# A nanobody against the strands of a cupin domain

The binder covered a largely β-strand surface of an (S)-ureidoglycine aminohydrolase cupin domain-containing protein from Actinomycetes. This surface joined a mostly nonpolar stretch near the N terminus to a patch of aromatic and charged side chains.

Target sequence: MSGTTIPEIVYDAAPETRELTVLGPRTSSLAGAPVESVHVLHRNPGGRSGIWECTPGRFDSARNGDTELMHFIAGAGTITTADGTVHDIRPGVVLVAPDGWRGTWDISETVRKVYTIWATSTE

Starting nanobody (VHH): QVQLQESGGGLVQPGGSLRLSCAASGFTISNHDMYWVRQAPEKGLEWVSVIFAKGGTKYYADSVKGRFTVSRDNAKNTLYLQMNSLKPEDAAQYYCAKYLYSGDRVYDMVRGQGTQVTVSS

Co-folded model of the target and the binder:
């Protein structure tokens, strides 16, 4: 087989301005037509990390079999857990949405985040 | 095995029309949101259109709205993109795509080899 090589660091010096791939509107939006864009920095079977952006709107969100760490670097809005607990979105905020979490995003200014998603189990 | 195969590209003059086809196998096209995306030289991938599984709702990028129409023929398991009033800036490799999700989040896409659209006088 081809020899094992030392994997290299994935480096992004300016995640706040990186050009992202536009994916189009979310399929399950509740208000507006929020448009997602993404750039995957790295992925393996256990998860992925990247940069995500979404324009204003409201949509439901849920974690199914994975957990997401989100570090917001731009924008404004709220994330509301299904039980009614509200969390503000603004630059600098870190949120972790654990496996099984459900709630609603309400974006008022285009949000950008650096994220990592990992599977609850890869066995 | 999930596969997508685009066809129908070619060379047209500005103002002309083309109809792209995307034959799907290994899954039922009507159960999935189906996308058209394109890539021009020296540019990243650009979303063009989607037809949603639920309700068949259609959306278009602003740059193509009013000129392009997405549709599907469920009996033939085939997605279409009717492109009218083509402009030089529409020249690109066009792909149909099925997005792959983890929860509500897109992490990848399945697309074919693409079909080239060239617009020149």
């Amino acid at each position: 087989m081809s020899g094992t090589t030392i994997p290299e660091i994935v480096y992004d010096a300016a995640p706040e301005t990186r050009e992202l791939t536009v994916l189009g509107p979310r399929t399950s939006s509740l208000a507006g037509a929020p448009v997602e864009s993404v750039h995957v920095l790295h992925r393996n079977p256990g998860g992925r990390s990247g940069i995500w952006e979404c324009t204003p709107g409201r949509f439901d969100s849920a974690r199914n079999g994975d957990t997401e760490l989100m570090h917001f670097i731009a924008g404004a809005g709220t994330i509301t857990t299904a039980d009614g607990t509200v969390h503000d979105i603004r630059p600098g905020v870190v949120l972790v949405a654990p496996d099984g979490w459900r709630g609603t995003w309400d974006i008022s200014e285009t949000v950008r985040k650096v994220y990592t998603i990992w599977a609850t189990s890869t066995e | 095995q999930v596969q997508l195969q685009e066809s129908g590209g070619g060379l047209v003059q500005p103002g002309g029309s083309l109809r792209l086809s995307c034959a799907a196998s290994g899954f039922t096209i009507s159960n999935h949101d189906m996308y058209w995306v394109r890539q021009a030289p020296e540019k990243g991938l650009e979303w063009v259109s989607v037809i949603f599984a639920k309700g068949g709702t259609k959306y278009y990028a602003d740059s193509v709205k009013g000129r392009f129409t997405v549709s599907r023929d469920n009996a033939k398991n085939t997605l279409y993109l009717q492109m009218n009033s083509l402009k030089p800036e529409d020249a690109a490799q066009y792909y149909c795509a099925k997005y792959l999700y983890s929860g509500d989040r897109v992490y990848d896409m399945v697309r074919g080899q693409g079909t080239q659209v060239t617009v020149s006088s």

The binder's framework, CDR1 and CDR2 lay along target residues T21 to T27, while CDR3 reached into the mixed patch. Every structure and change in binding described here came from computation, not measurement. Each mutant was compared with its parent, the best design up to that point.

## 1. D104I

D104I: predicted binding deteriorated sharply versus the parent. This CDR3 aspartate had formed a salt bridge with target R26 and hydrogen bonds with target S61 and the A62 backbone. Isoleucine's side chain can make none of these, which may explain why the mutant found no reliable binding position.

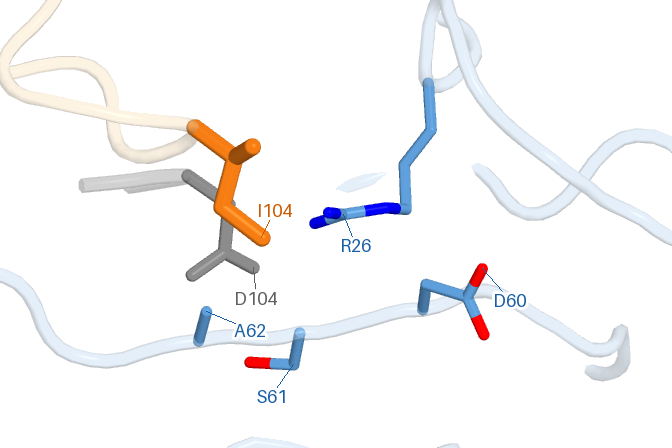
D104I, with the old side chain gray, the new one orange, and target R26, S61 and A62 blue. Here and below, any dashes link polar atoms that lie close in one sampled model; the text goes by what most predictions agree on, which may be fewer bonds.

## 2. Y35L

Against the target, the Y35L form was predicted to perform far worse than the parent. The CDR1 tyrosine had only grazed target L23, P25 and T27, yet with leucine the complex became uncertain. Such light contacts did not explain the loss.

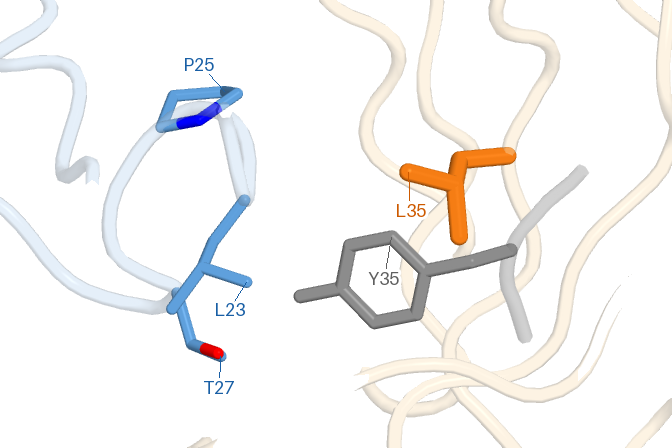
Y35L beside target L23, P25 and T27.

## 3. R105M

Introducing R105M into the binder left its predicted affinity about the same, and the parent was retained. In CDR3, methionine gave up a salt bridge with target E68 and packing on I117, but still lay against target W52 and Y115. Relief of repulsion from target K113 may have offset the losses.

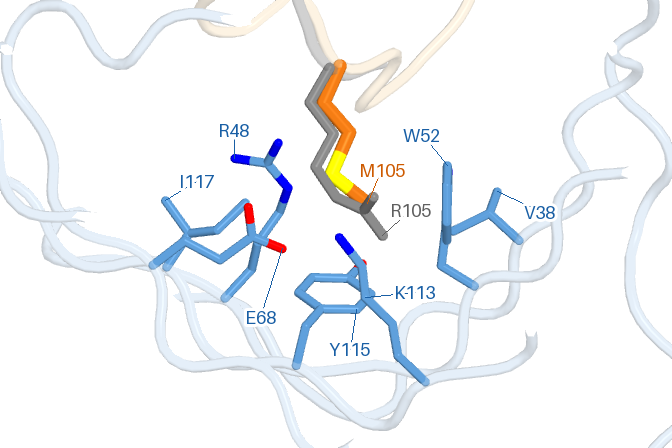
R105M among target W52, E68, K113, Y115 and I117.

## 4. Y101R and G103S

Y101R with G103S: modelled binding fell below the parent's. The original CDR3 residues had only brushed target T27 and A62, respectively, and the mutant could not be placed reliably. Neither edit could be singled out as the cause.

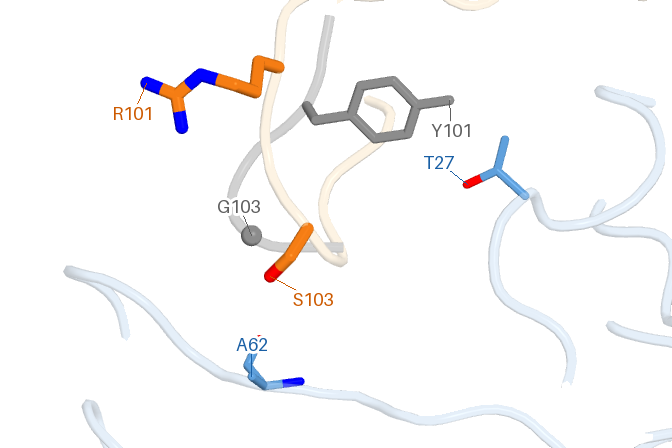
Y101R and G103S laid onto the parent's pose, near target T27 and A62.

## 5. T57K

The T57K form performed far better than the parent in the prediction, and the edit was carried forward. Neither residue at this CDR2 position made lasting contact with the target, and binder D33 stopped packing against target T27. The contacts left the gain unexplained.

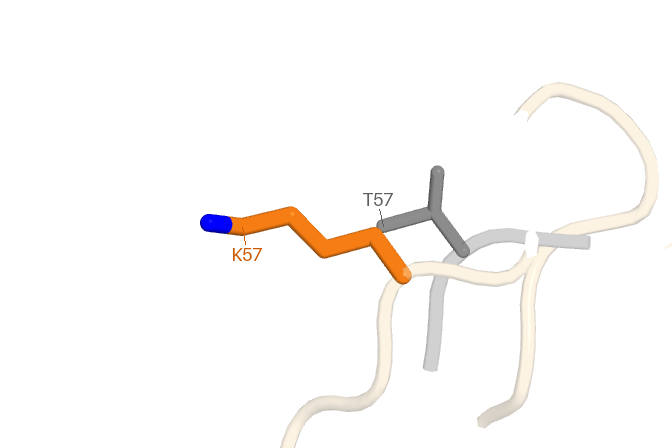
T57K, with no target residue close enough to be drawn.

## 6. K58T and R105Q

Introducing K58T and R105Q greatly lowered predicted affinity. Binder position 58, in CDR2, had no persistent contact before or after. Binder Q105 stayed against target W52 and traded the salt bridge to E68 for hydrogen bonds to target E68 and K113. This mutant alone could not separate the edits' effects.

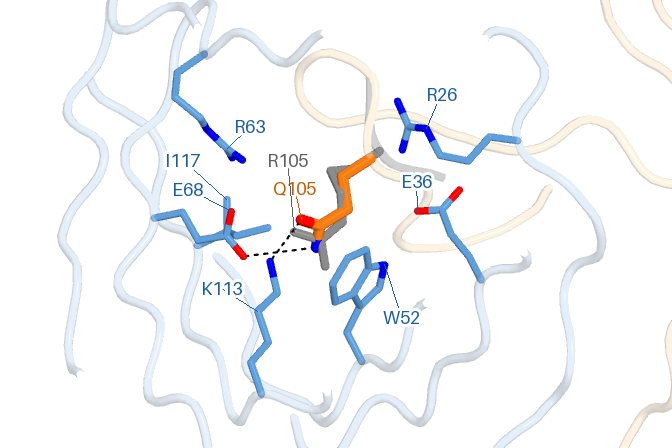
R105Q in the double mutant, with target W52, R63, E68 and K113.

## 7. R105Q

R105Q alone: computed binding dropped steeply versus the parent. Arginine had rested on target W52 and paired with E68, whereas glutamine only skimmed the patch. Binder D104 also lost its packing against target S61. In this parent, R105Q was enough for a large loss without K58T.

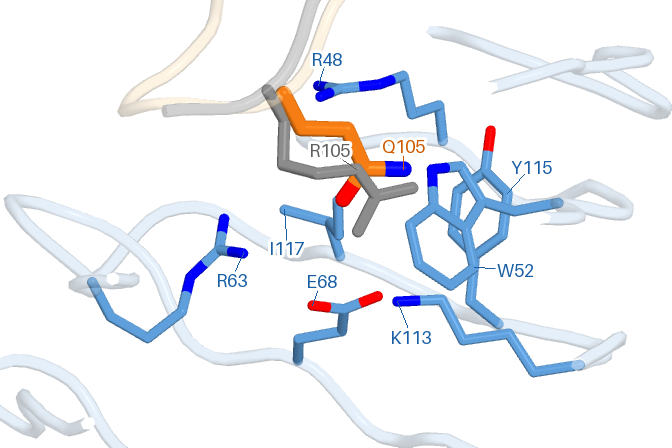
R105Q near target R48, W52, E68 and Y115.

## 8. F52Y

Against the target, the F52Y form was expected to fare much worse than the parent. The CDR2 phenylalanine had lain against target P25 and T27. Tyrosine kept the latter contact and hydrogen-bonded to the target's R26 backbone, but left the proline. Nonpolar contact with that ring was perhaps worth more than the new bond.

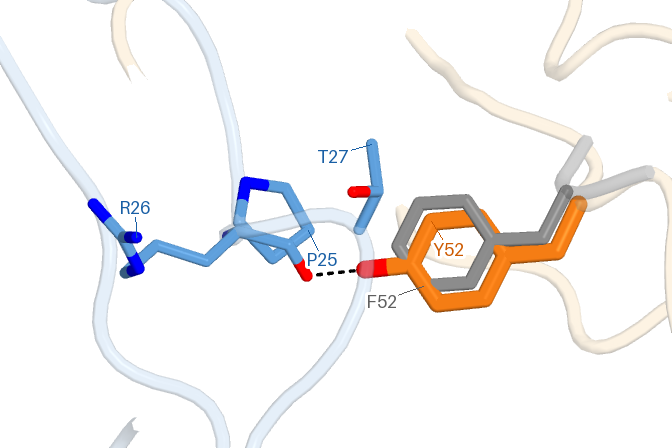
F52Y beside target P25, R26 and T27.

## 9. Y107N

Introducing Y107N into CDR3 cut predicted affinity severely. Tyrosine had packed against target R43 and R48, and asparagine hydrogen-bonded to both instead. Despite new contacts elsewhere, including binder Y59 with target A33, a broad ring seemed to suit these arginines better than a small amide.

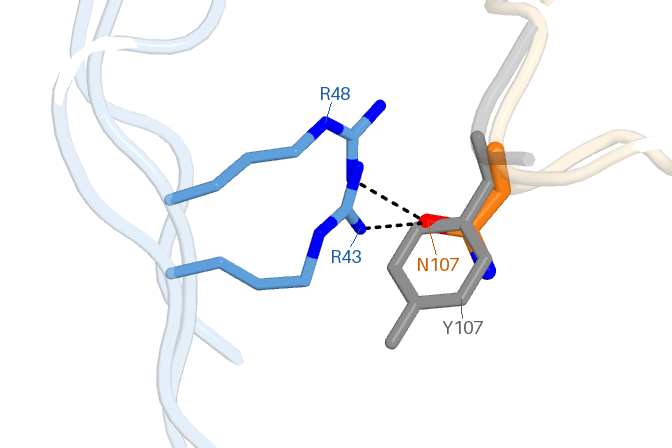
Y107N with target R43 and R48.

## 10. R105L

R105L: modelled binding deteriorated greatly versus the parent. Leucine still touched target W52 but could not pair with E68. The interface also shifted, with framework contacts forming at target E19 and T21 while binder V50 and F52 left target P25. The cost may therefore have extended beyond the edited site.

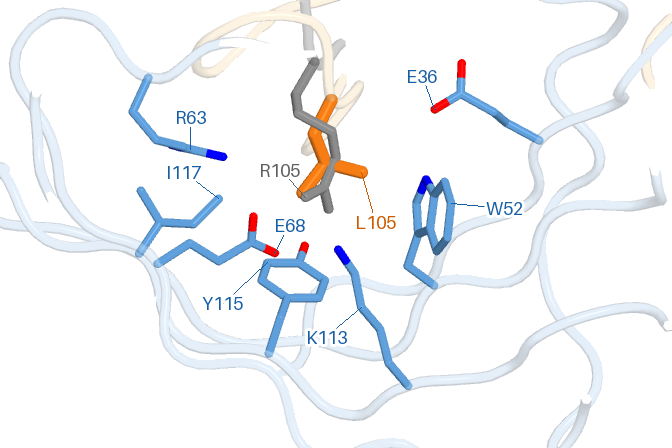
R105L among target W52, R63, E68 and K113.

## 11. S102G

The S102G form was computed to perform far worse than the parent. Glycine removed the CDR3 hydroxyl that could hydrogen-bond to target D66, and no dependable arrangement of the complex emerged. The lost bond, a more flexible loop or both may have been responsible.

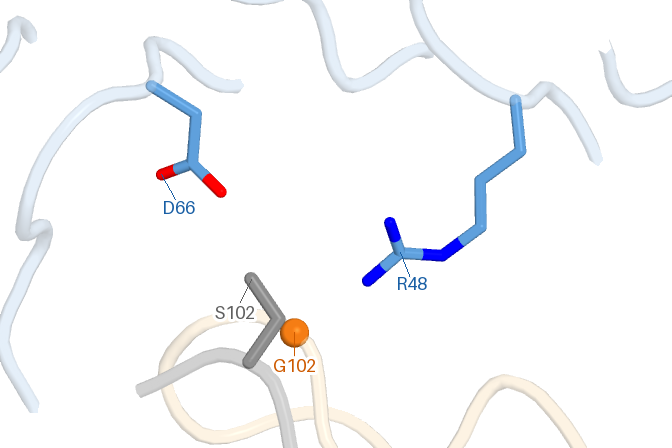
S102G near target R48 and D66.

## 12. F52Y and Y107E

Introducing F52Y and Y107E lowered expected affinity sharply. The binder's placement became uncertain. Although glutamate complemented the charge of target R43 and R48, it removed the ring that had lain against them. Since F52Y had been costly alone, glutamate's own effect remained unknown.

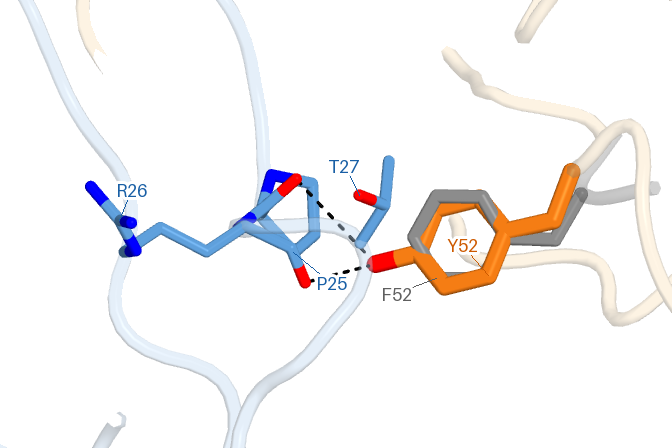
F52Y in the double mutant, with target P25, R26 and T27.

## 13. R105T

R105T: predicted binding fell far below the parent's. Threonine packed against target I117 but lost arginine's contacts with target W52 and E68. In this parent, the new packing was apparently a poor exchange.

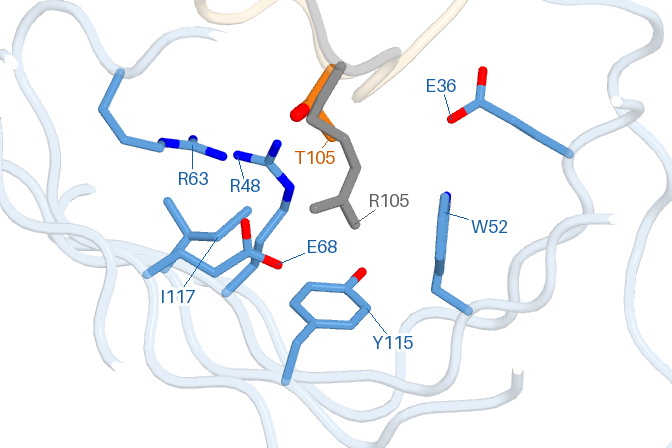
R105T among target W52, E68, Y115 and I117.

## 14. F52Q and D108K

The form carrying F52Q and D108K was modelled as much worse than the parent. Binder Q52 hydrogen-bonded to the target's T27 backbone but, like tyrosine, lost target P25. In CDR3, D108 had only grazed target R43, and lysine made no lasting contact. Either the lost packing or the charge reversal could have contributed.

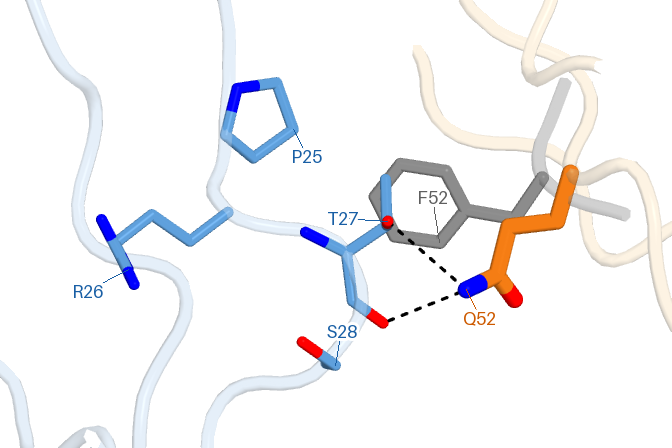
F52Q beside target P25, R26, T27 and S28.

## 15. H32D and R105Q

Introducing H32D and R105Q raised predicted affinity, and both edits joined T57K in the parent. Glutamine now hydrogen-bonded to target R48, E68 and Y115 and packed against W52, Y115 and I117. Binder D104 meanwhile lost its salt bridge to target R26.

Because R105Q alone had been very unfavorable, H32D made the difference between the two mutants, although neither residue at this CDR1 position steadily touched the target. It presumably acted indirectly, perhaps by changing how CDR3 sat.

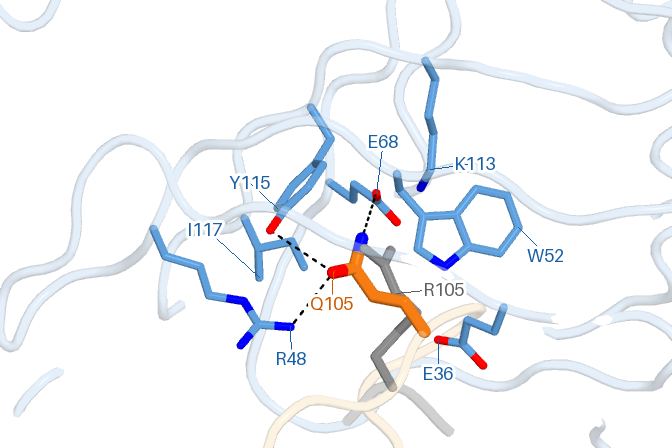
R105Q in the mutant carrying H32D, with target R48, W52, E68, Y115 and I117.

## 16. Q105V

Q105V: computed binding improved over the parent, and valine was carried forward. It gave up glutamine's hydrogen bonds but kept the packing against target W52, Y115 and I117, and binder Y107 gained contact with that isoleucine. A compact nonpolar group seemed to suit the patch in this setting. Leucine and threonine had fared badly without H32D, so the preference may have depended on that edit.

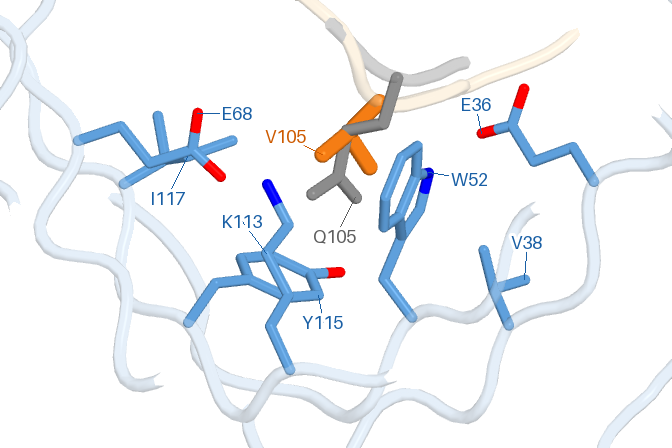
Q105V among target W52, Y115 and I117.

## 17. Y101W

Against the target, the Y101W form was predicted to perform worse than the parent. The larger CDR3 ring stayed against target R26 and also reached E36, while binder F52 lost target A33. The extra bulk may have disturbed the fit elsewhere.

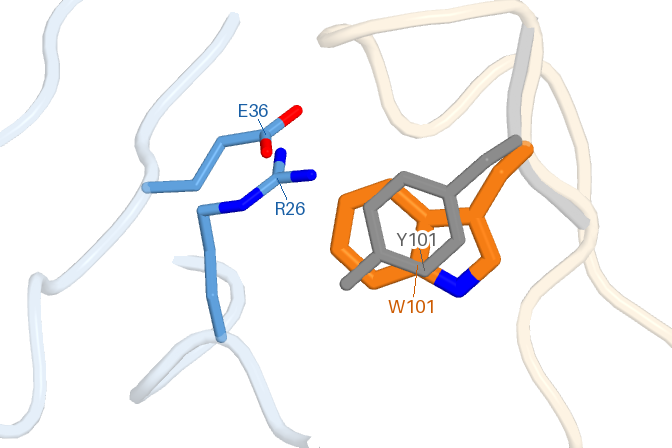
Y101W with target R26 and E36.

## 18. D104L and V105F

Introducing D104L and V105F greatly reduced modelled affinity. No trustworthy binding geometry remained. In the parent, binder D104 had formed salt bridges with target R63 and K113 and lain against target F59 and W105. Leucine removed that charge, and phenylalanine may have crowded valine's site, but the two effects could not be separated.

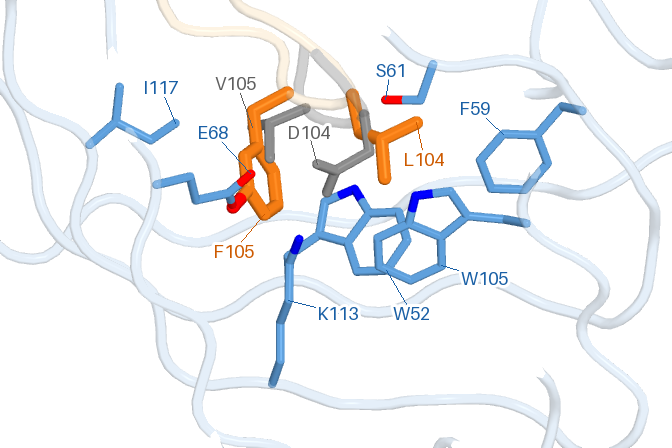
D104L and V105F among target W52, F59, W105, K113 and I117.

## What the target wants from a binder

The best design carried H32D, T57K and R105V. It was predicted to bind far better than the starting nanobody, with a confidently modelled interface.

Final sequence: QVQLQESGGGLVQPGGSLRLSCAASGFTISNDDMYWVRQAPEKGLEWVSVIFAKGGKKYYADSVKGRFTVSRDNAKNTLYLQMNSLKPEDAAQYYCAKYLYSGDVVYDMVRGQGTQVTVSS

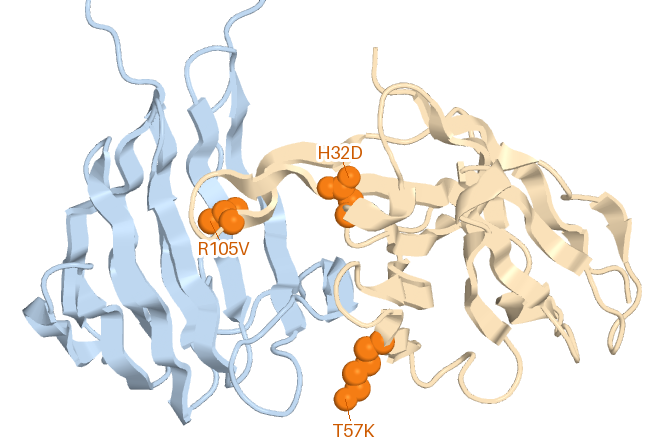
The final complex, with the target pale blue, the binder pale orange and the side chains changed from the start as orange spheres.

Along target V22 to T27, the predictions favored an aromatic binder face made of Y35, W47, F52, Y59 and Y99, of which only Y35 and F52 were tested. In CDR3, they favored serine at 102 for target D66, aspartate at 104 for target R63 and K113, and tyrosine at 107 against target R48. Binder position 105 depended on context: with D32 present, compact valine was preferred to glutamine against target W52, Y115 and I117. Binder K57 and D32 helped without steady contacts, the latter shown only alongside Q105.

The predictions argued against replacing the binder's rings at 35 and 107 with smaller groups, adding polarity at 52, enlarging 101, or removing the polar groups at 102 and 104. New hydrogen bonds repeatedly failed to make up for lost aromatic packing.